Designing a minibinder against a GntR family transcriptional regulator

The target, possibly a single domain of this regulator from a Vulcanimicrobiota bacterium, is: MSEIFLAVDPDLELPAFQQIVEQLRAFIERGELRPGDVLPTVRQLAGDLGVAPNTVARAYTELQERGWLSSDGRRGTHVARETPATNKRARATALREAIAQFLTSLTHRGYSANEIAVQIESELRTLTQ

The starting binder, 86 residues long, is: PPDFGRQAREIAEAARFLKAFAVRQLRKGGDPKKLRQIRQQFRAVARHARRILSDPRATDPRLLRKVDHFFREALKQIRIIERALA

Here is the predicted structure of the unmutated complex.
């Protein structure tokens, strides 16, 4: 079970459950909570934050619906194996590698870097229109 | 083994935010319900900090000094809030 330490501002207009959602999402995005890490129980975190258990439960439910958390009957609530941050990074890596392979193939075929750059700029203008 | 570096960073961050929340609330007249909620969160910071300071696996002196600093800050803020609630 992962110990986590949040701070809820009772004076903000932003509801407590949304403050919890954003801080937990940030911890996952920063890698401070990793896929498979088990979160505190609803009751434990609610006691630490001085909020109703339903406030924490709502936050956990929203994070599950957004793909950041998963739960099962044996482990309780934990960080999902595939999160929006993990999917975004994997997608960016795959795109980078595909472009790199394409550029390498063009240089192998004898095109200069300048010829490639000129044509790519032309194609990008068409693509982004 | 627990990631004490992460826990110390999170304790420090939470304590800093809670201090700012307490200062703002006290400047505004100190709503007792909001002050009690902030105090509860400081109590949790202090409890978790004490657990780290007491754990024999937590051996890094710089980490322990940081956790001790925020432990003492949490206790100080609890006393300030209790005086305002009296």
């Amino acid at each position: 079970m992962s110990e986590i330490f949040l701070a809820v501002d009772p004076d903000l207009e932003l509801p407590a459950f949304q403050q919890i959602v954003e801080q937990l999402r940030a911890f996952i995005e920063r890698g401070e909570l990793r896929p498979g890490d088990v979160l505190p129980t609803v009751r434990q975190l609610a006691g630490d934050l001085g909020v109703a258990p339903n406030t924490v439960a709502r936050a956990y439910t929203e994070l599950q619906e957004r793909g950041w958390l998963s739960s099962d009957g044996r482990r309780g609530t934990h960080v999902a194996r595939e999160t929006p941050a993990t999917n975004k990074r994997a997608r960016a890596t795959a795109l980078r590698e595909a472009i790199a392979q394409f550029l390498t193939s063009l240089t192998h075929r004898g095109y200069s870097a300048n010829e490639i750059a000129v044509q790519i700029e032309s194609e990008l203008r068409t693509l982004t229109q | 083994p627990p990631d004490f570096g992460r826990q110390a960073r999170e304790i420090a961050e939470a304590a800093r935010f809670l201090k700012a929340f307490a200062v703002r609330q006290l400047r505004k007249g100190g709503d007792p319900k909001k002050l009690r909620q902030i105090r509860q969160q400081f109590r949790a910071v202090a409890r978790h900090a004490r657990r780290i300071l007491s754990d024999p696996r937590a051996t890094d002196p710089r980490l322990l000094r940081k956790v001790d600093h925020f432990f003492r800050e949490a206790l100080k803020q609890i006393r300030i809030i209790e005086r305002a609630l009296a």

Two binder helices cover the site. Helix 1 follows the target's N-terminal loop from E3 to D11 and also reaches target F27, R30 and E32. Helix 2 meets the same loop and target residues G47 to G50. The surface is largely acidic, with nonpolar patches at F5, A7, V8 and P10.

All structures and binding outcomes here are predictions, with no experimental measurements behind them. Every substitution is in the binder, and each variant is compared with its parent, the best design up to that point.

What is the binding consequence of E13Q/Q37M? E13 on helix 1 forms a salt bridge with target R30, and Q37 on helix 2 rests against target P10 and G50. Predicted binding is essentially unaltered, so the parent stays. Q13 has no steady partner, while M37 keeps the old contacts and adds target V8 and V51. Extra packing may offset the lost bridge, or neither may matter much.

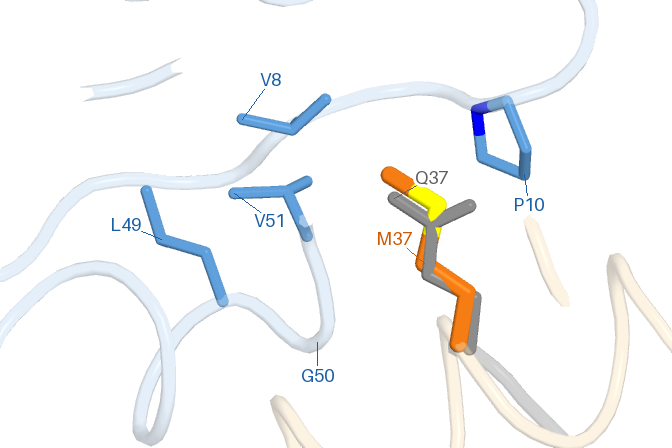
Q37M, with the old side chain in gray, the new one in orange, and target V8, P10, L49, G50 and V51 in blue. Throughout, dashed lines are the polar contacts of just the one model drawn; a bond that most other predictions lack is treated as absent in the text.

Does R6M/L18M improve recognition of the target? On helix 1, R6 hydrogen-bonds to the backbone of target E3 and E32, and L18 touches target A7. No, predicted recognition worsens sharply. The variant cannot be placed on the target with confidence, so no contacts are available to explain the decline.

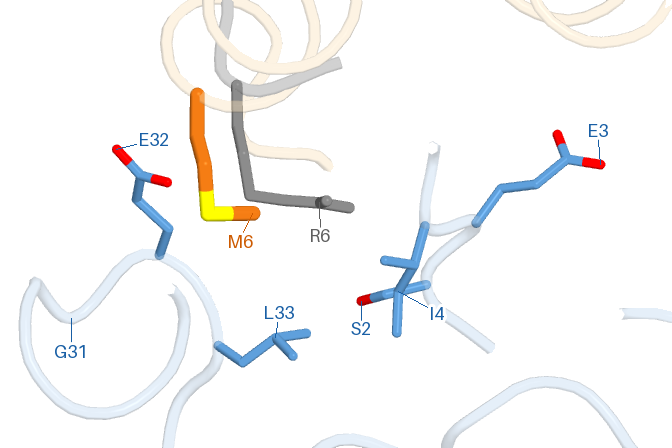
R6M near target S2, E3, I4 and E32.

What is the expected outcome of A44F? This small helix 2 residue sits against target D48. Binding is probably much diminished. F44 touches target F5 as well as D48, but two hydrogen bonds disappear: binder E10 to the target F5 backbone, and binder H48 to target D48. The ring may be too bulky for this spot, shifting the surrounding interface.

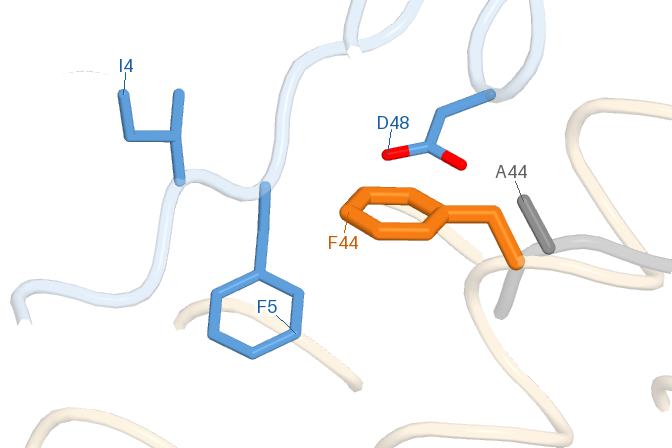
A44F beside target I4, F5 and D48.

Should E10Q go forward in affinity maturation? E10 on helix 1 hydrogen-bonds to the target F5 backbone and lies against target F5 and F27, close to the target's negatively charged E32. Yes; it is predicted to boost binding and becomes the parent. Q10 keeps those contacts and adds a hydrogen bond to target E32. A neutral amide of similar shape likely turns repulsion into attraction.

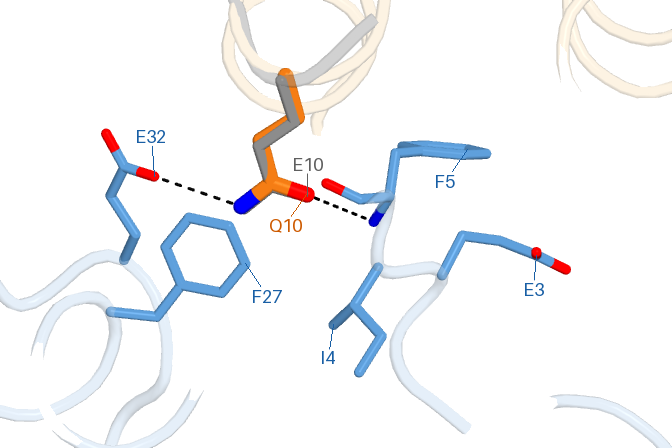
E10Q with target F5, F27 and E32.

How does Q10N affect binding? Q10 touches target F5 and F27 and hydrogen-bonds to target E32 and the F5 backbone. Modelled binding is about the same, and glutamine stays. The shorter N10 still reaches target F5 and bonds to E32, but gives up F27 and the backbone bond. This suggests that a neutral amide near the target's acid matters more than the extra reach.

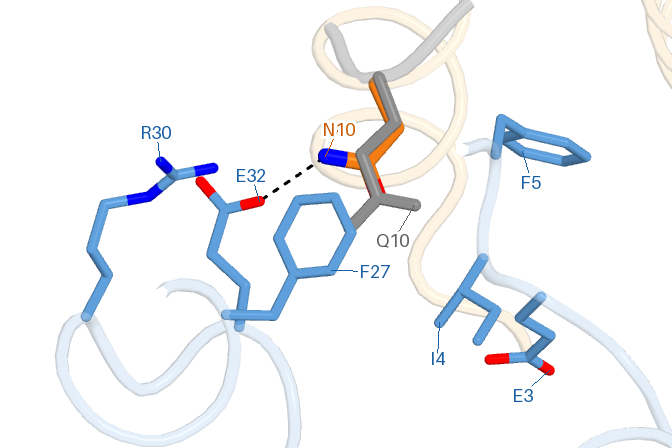
Q10N with target F5, F27, R30 and E32.

Does R6Y confer better recognition? In this parent, R6 bonds to the target E3 backbone and leans on target E32. No, computed recognition worsens. Y6 touches and hydrogen-bonds to target E32, but the E3 bond is gone, and binder Q10 loses both its hydrogen bonds and its contact with target F27. The tyrosine may be displacing this neighbour, one helical turn away.

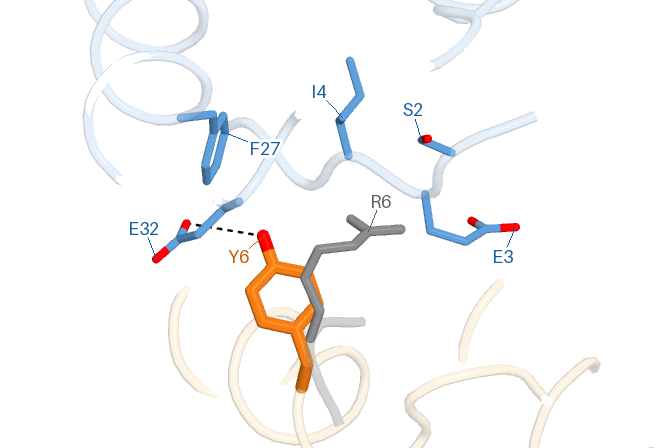
R6Y near target E3, F27 and E32.

What can be expected from R47I? R47 on helix 2 makes a salt bridge with target D48. Predicted binding is roughly unchanged, so the parent is retained. I47 makes no lasting contact with the target, while binder H48 gains a hydrogen bond to target E3. Either the bridge contributes little or the new bond compensates for it.

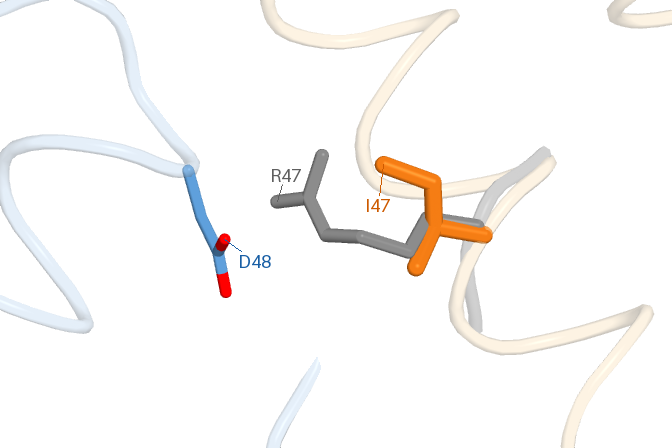
R47I opposite target D48.

Should F21H be carried forward? F21 on helix 1 lies across target A7, V8 and D9. No; it is predicted to undermine binding. H21 hydrogen-bonds to target D9 but leaves A7 and V8. Binder F17 picks up target V8 and D9, yet binder R24, I38 and Q41 lose their respective contacts with target D11, P10 and V8. The larger, nonpolar ring probably seats this stretch of loop better.

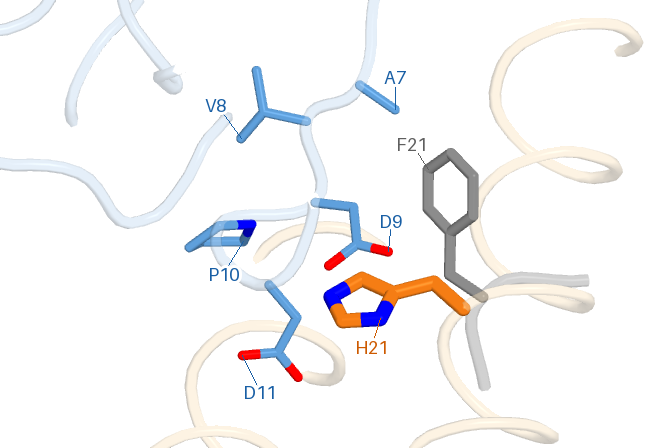
F21H along target residues A7 to D11.

What does Q7M/H48K do to binding? Q7 on helix 1 touches target E3 and F5, while H48 on helix 2 touches target F5 and hydrogen-bonds to target D48. Predicted binding is enhanced, and both substitutions join E10Q in the parent. M7 keeps the same partners. K48 lies against target E3 and F5, forms salt bridges with target E3 and D48, and bonds to the target I4 backbone. Binder R9 also gains a bridge to target E32. A flexible positive side chain between two acids is a plausible explanation, though its effect cannot be separated from the methionine's.

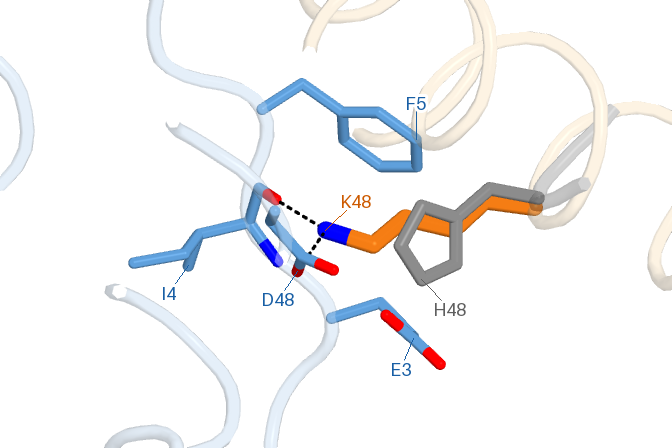
H48K among target E3, I4, F5 and D48.

Is the target recognised better with Q41Y? Q41 on helix 2 hydrogen-bonds to the target V8 backbone and nestles against target V8 and L49. No, predicted recognition is far worse. No reliable bound arrangement emerges. A rigid ring may be unable to fit this space or reproduce the amide's backbone bond.

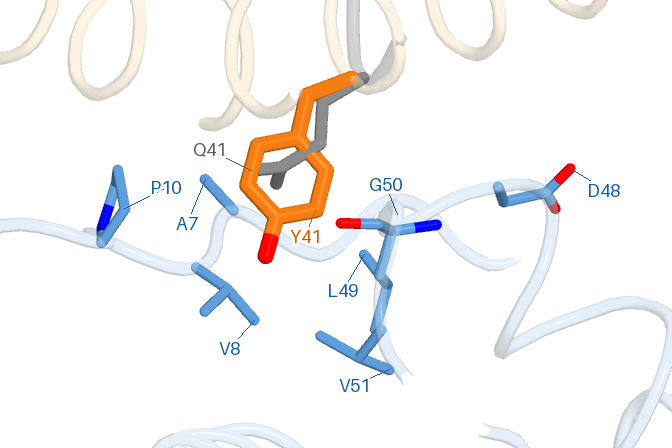
Q41Y laid onto the parent's pose, near target V8, P10 and L49.

What outcome is expected for Q10D/L18F? Q10 engages target F5, F27 and E32, and L18 touches target A7. Binding is expected to fall steeply. F18 still meets target A7, but D10 retains only packing against target F5. Binder F21 gains target P10, whereas binder M7 loses target F5, and binder R9 and E13 lose their salt bridges. Returning a negative charge near target E32 is a likely cause, although the bulkier F18 may contribute.

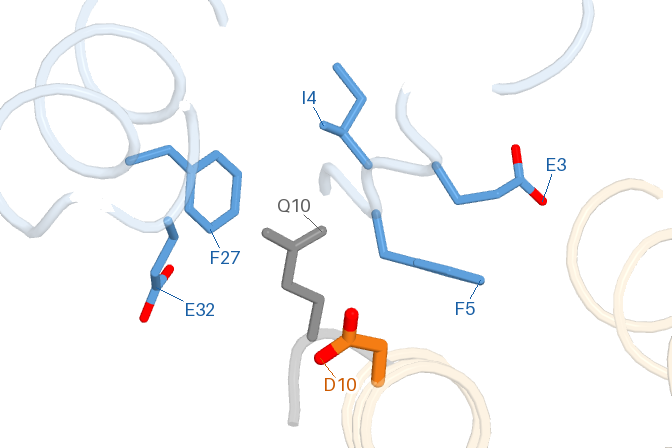
Q10D with target E3, F5, F27 and E32.

Does Q10I/Q37Y belong in affinity maturation? Q10 hydrogen-bonds to target E32 and the F5 backbone, while Q37 now bonds to the target L49 backbone and touches target G50. No; it is predicted to undermine binding severely. The placement of this variant is too uncertain to read contacts from. Isoleucine cannot make the amide's hydrogen bonds and tyrosine adds bulk, so either could be responsible.

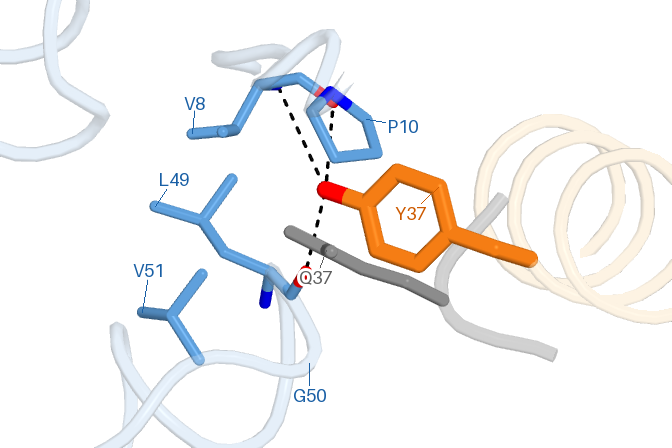
Q37Y near target P10, L49, G50 and V51.

What follows for binding from A14L? A14 on helix 1 sits against target F5. Computed binding is reduced. L14 reaches target L6 and A7 as well, but binder R6 loses its hold on target E3 and E32, and binder R9 loses its bridge to target E32. The larger side chain may lever the start of the helix away, costing more than the local packing gains.

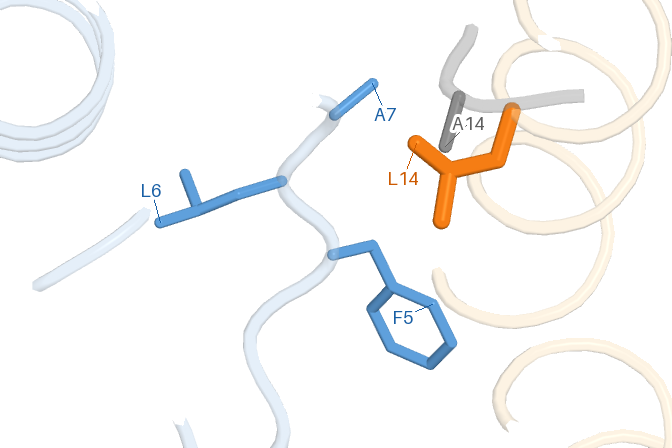
A14L against target F5, L6 and A7.

Does Q37R/Q40N improve recognition? On helix 2, Q37 and Q40 bond to the backbone of target L49 and G47 respectively, and both touch target G50. No, modelled recognition worsens greatly. R37 bonds to the target G50 backbone instead, N40 only grazes target D48, and binder F17 gains target A7. Asparagine may be too short to reach the backbone, but the arginine could share the blame.

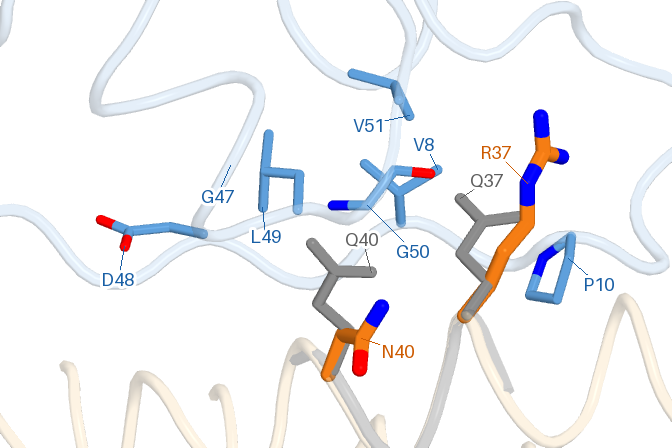
Q37R/Q40N along target residues G47 to V51.

What is the likely result of Q10I/K34Y? Q10 contacts target F5, F27 and E32, while K34 on helix 2 rests on target P10 and pairs with target D11. Predicted binding is much diminished. I10 touches target I4 and F5 without hydrogen bonds, and Y34 keeps only target P10. Elsewhere, binder M7 and I11 leave target F5 as binder A44 and V45 meet it, and binder E13 loses its bridge. Removing polar anchors seems to shift the binder, with each substitution's share unknown.

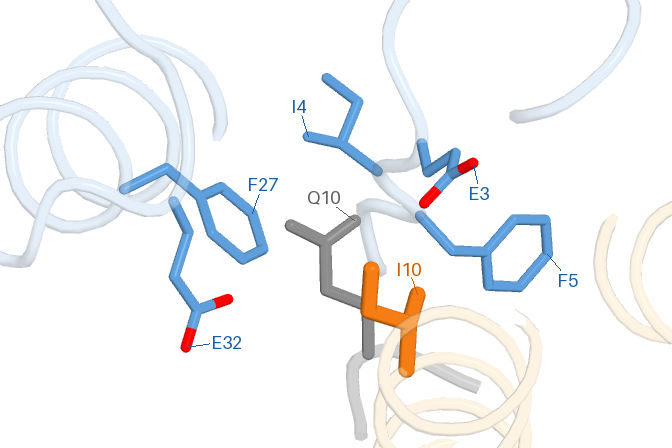
Q10I with target I4, F5, F27 and E32.

Should R6G/K34L be adopted? R6 contacts target E3 and E32, and K34 contacts target P10 and D11. It is optional; predicted binding is about the same, and the parent stands. Both new residues merely brush the target. Binder F17 takes over target A7 and V8 from binder F21, and binder R24 loses its bridge to target D11. Neither original side chain appears essential, perhaps because the rearranged packing compensates.

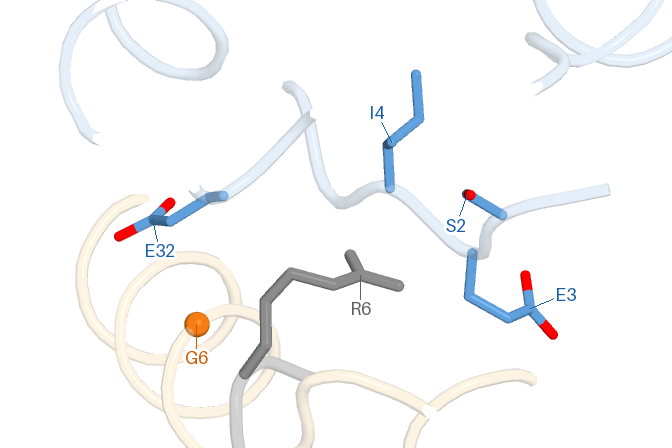
R6G near target S2, E3, I4 and E32.

What is the consequence of M7V/K48Q? Both old residues touch target E3 and F5, and K48 also bridges target E3 and D48 and bonds to the target I4 backbone. Predicted binding is greatly reduced. V7 hardly reaches the target, and Q48 keeps only target F5. Lost charge at 48 and lost length at 7 are both plausible causes.

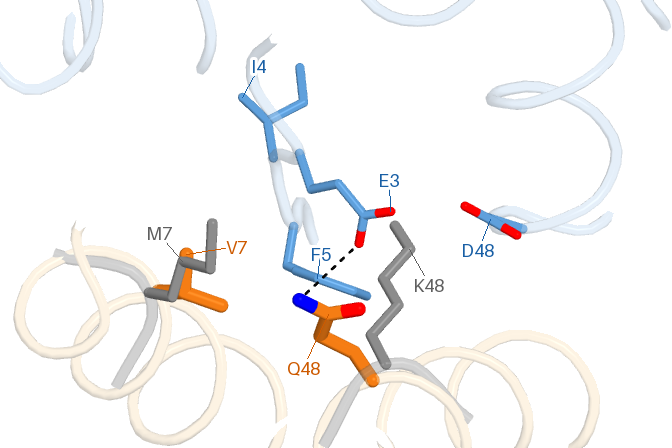
M7V/K48Q among target E3, I4, F5 and D48.

Does R9K/Q40F give better recognition? R9 on helix 1 pairs with target E32, while Q40 bonds to the target G47 backbone and touches target G50. No, computed recognition is far poorer. K9 keeps the salt bridge but sits near the target's positive R30, and F40 lies on target G47 and G50 without the hydrogen bond. Repulsion, the missing bond or both may account for the drop.

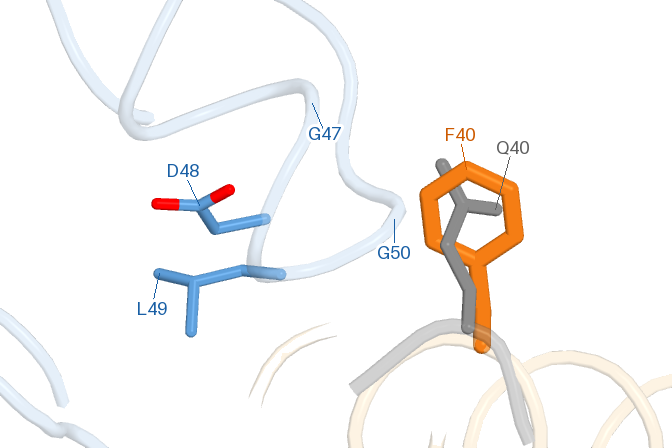
Q40F beside target residues G47 to G50.

What is the expected effect of Q37L/A44M? Q37 bonds to the target L49 backbone and touches target G50, and A44 sits against target D48. Binding is expected to be far weaker. L37 touches only target P10, and M44 finds no partner beyond target D48. Since methionine at 37 is tolerated in an earlier pair and phenylalanine at 44 is not, crowding at 44 is the stronger suspect, though it is not isolated here.

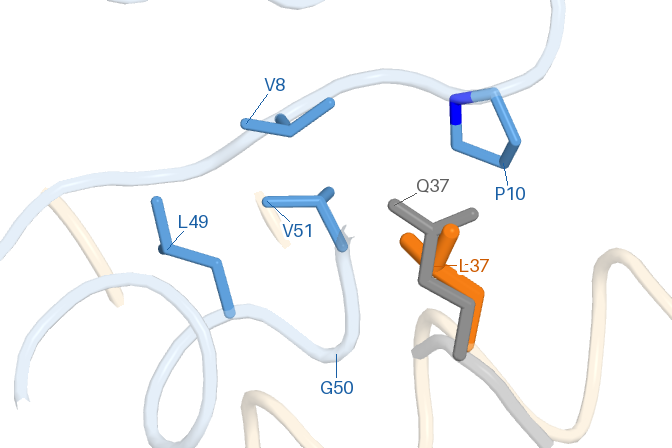
Q37L near target V8, P10, L49 and G50.

The best design overall carries Q7M/E10Q/H48K and is predicted to bind far better than the start, with a confidently modelled interface. Its sequence is: PPDFGRMARQIAEAARFLKAFAVRQLRKGGDPKKLRQIRQQFRAVARKARRILSDPRATDPRLLRKVDHFFREALKQIRIIERALA

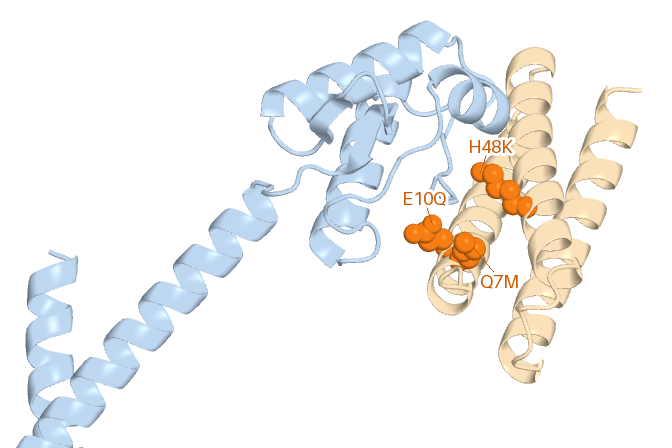
The final complex, with the target in pale blue, the binder in pale orange and the Q7M/E10Q/H48K side chains as orange spheres.

What does this target want from a binder? The predictions favor surrounding target F5 with close packing while matching the acids beside it. The clearest preference is a neutral amide at binder position 10, facing target E32, where glutamine and asparagine fare similarly. Methionine at 7 and lysine at 48 are favored as a pair, with the lysine spanning target E3 and D48.

Elsewhere on the binder, the predictions favor small alanines at 14 and 44, phenylalanine at 21 over the target's loop, and glutamine at 41 to bond with the target backbone. Glutamine at 40 probably serves a similar role, though that evidence comes only from paired substitutions. Binder positions 13, 34 and 47 can give up their salt bridges with little predicted change in some variants, while 6 and 37 tolerate certain replacements.

The predictions argue against an acid at binder position 10, and probably isoleucine there too, as well as bulk at 14 or 44, histidine at 21, and tyrosine at 6 or 41. A side chain that gains contacts of its own can still lower predicted binding if its neighbours lose theirs.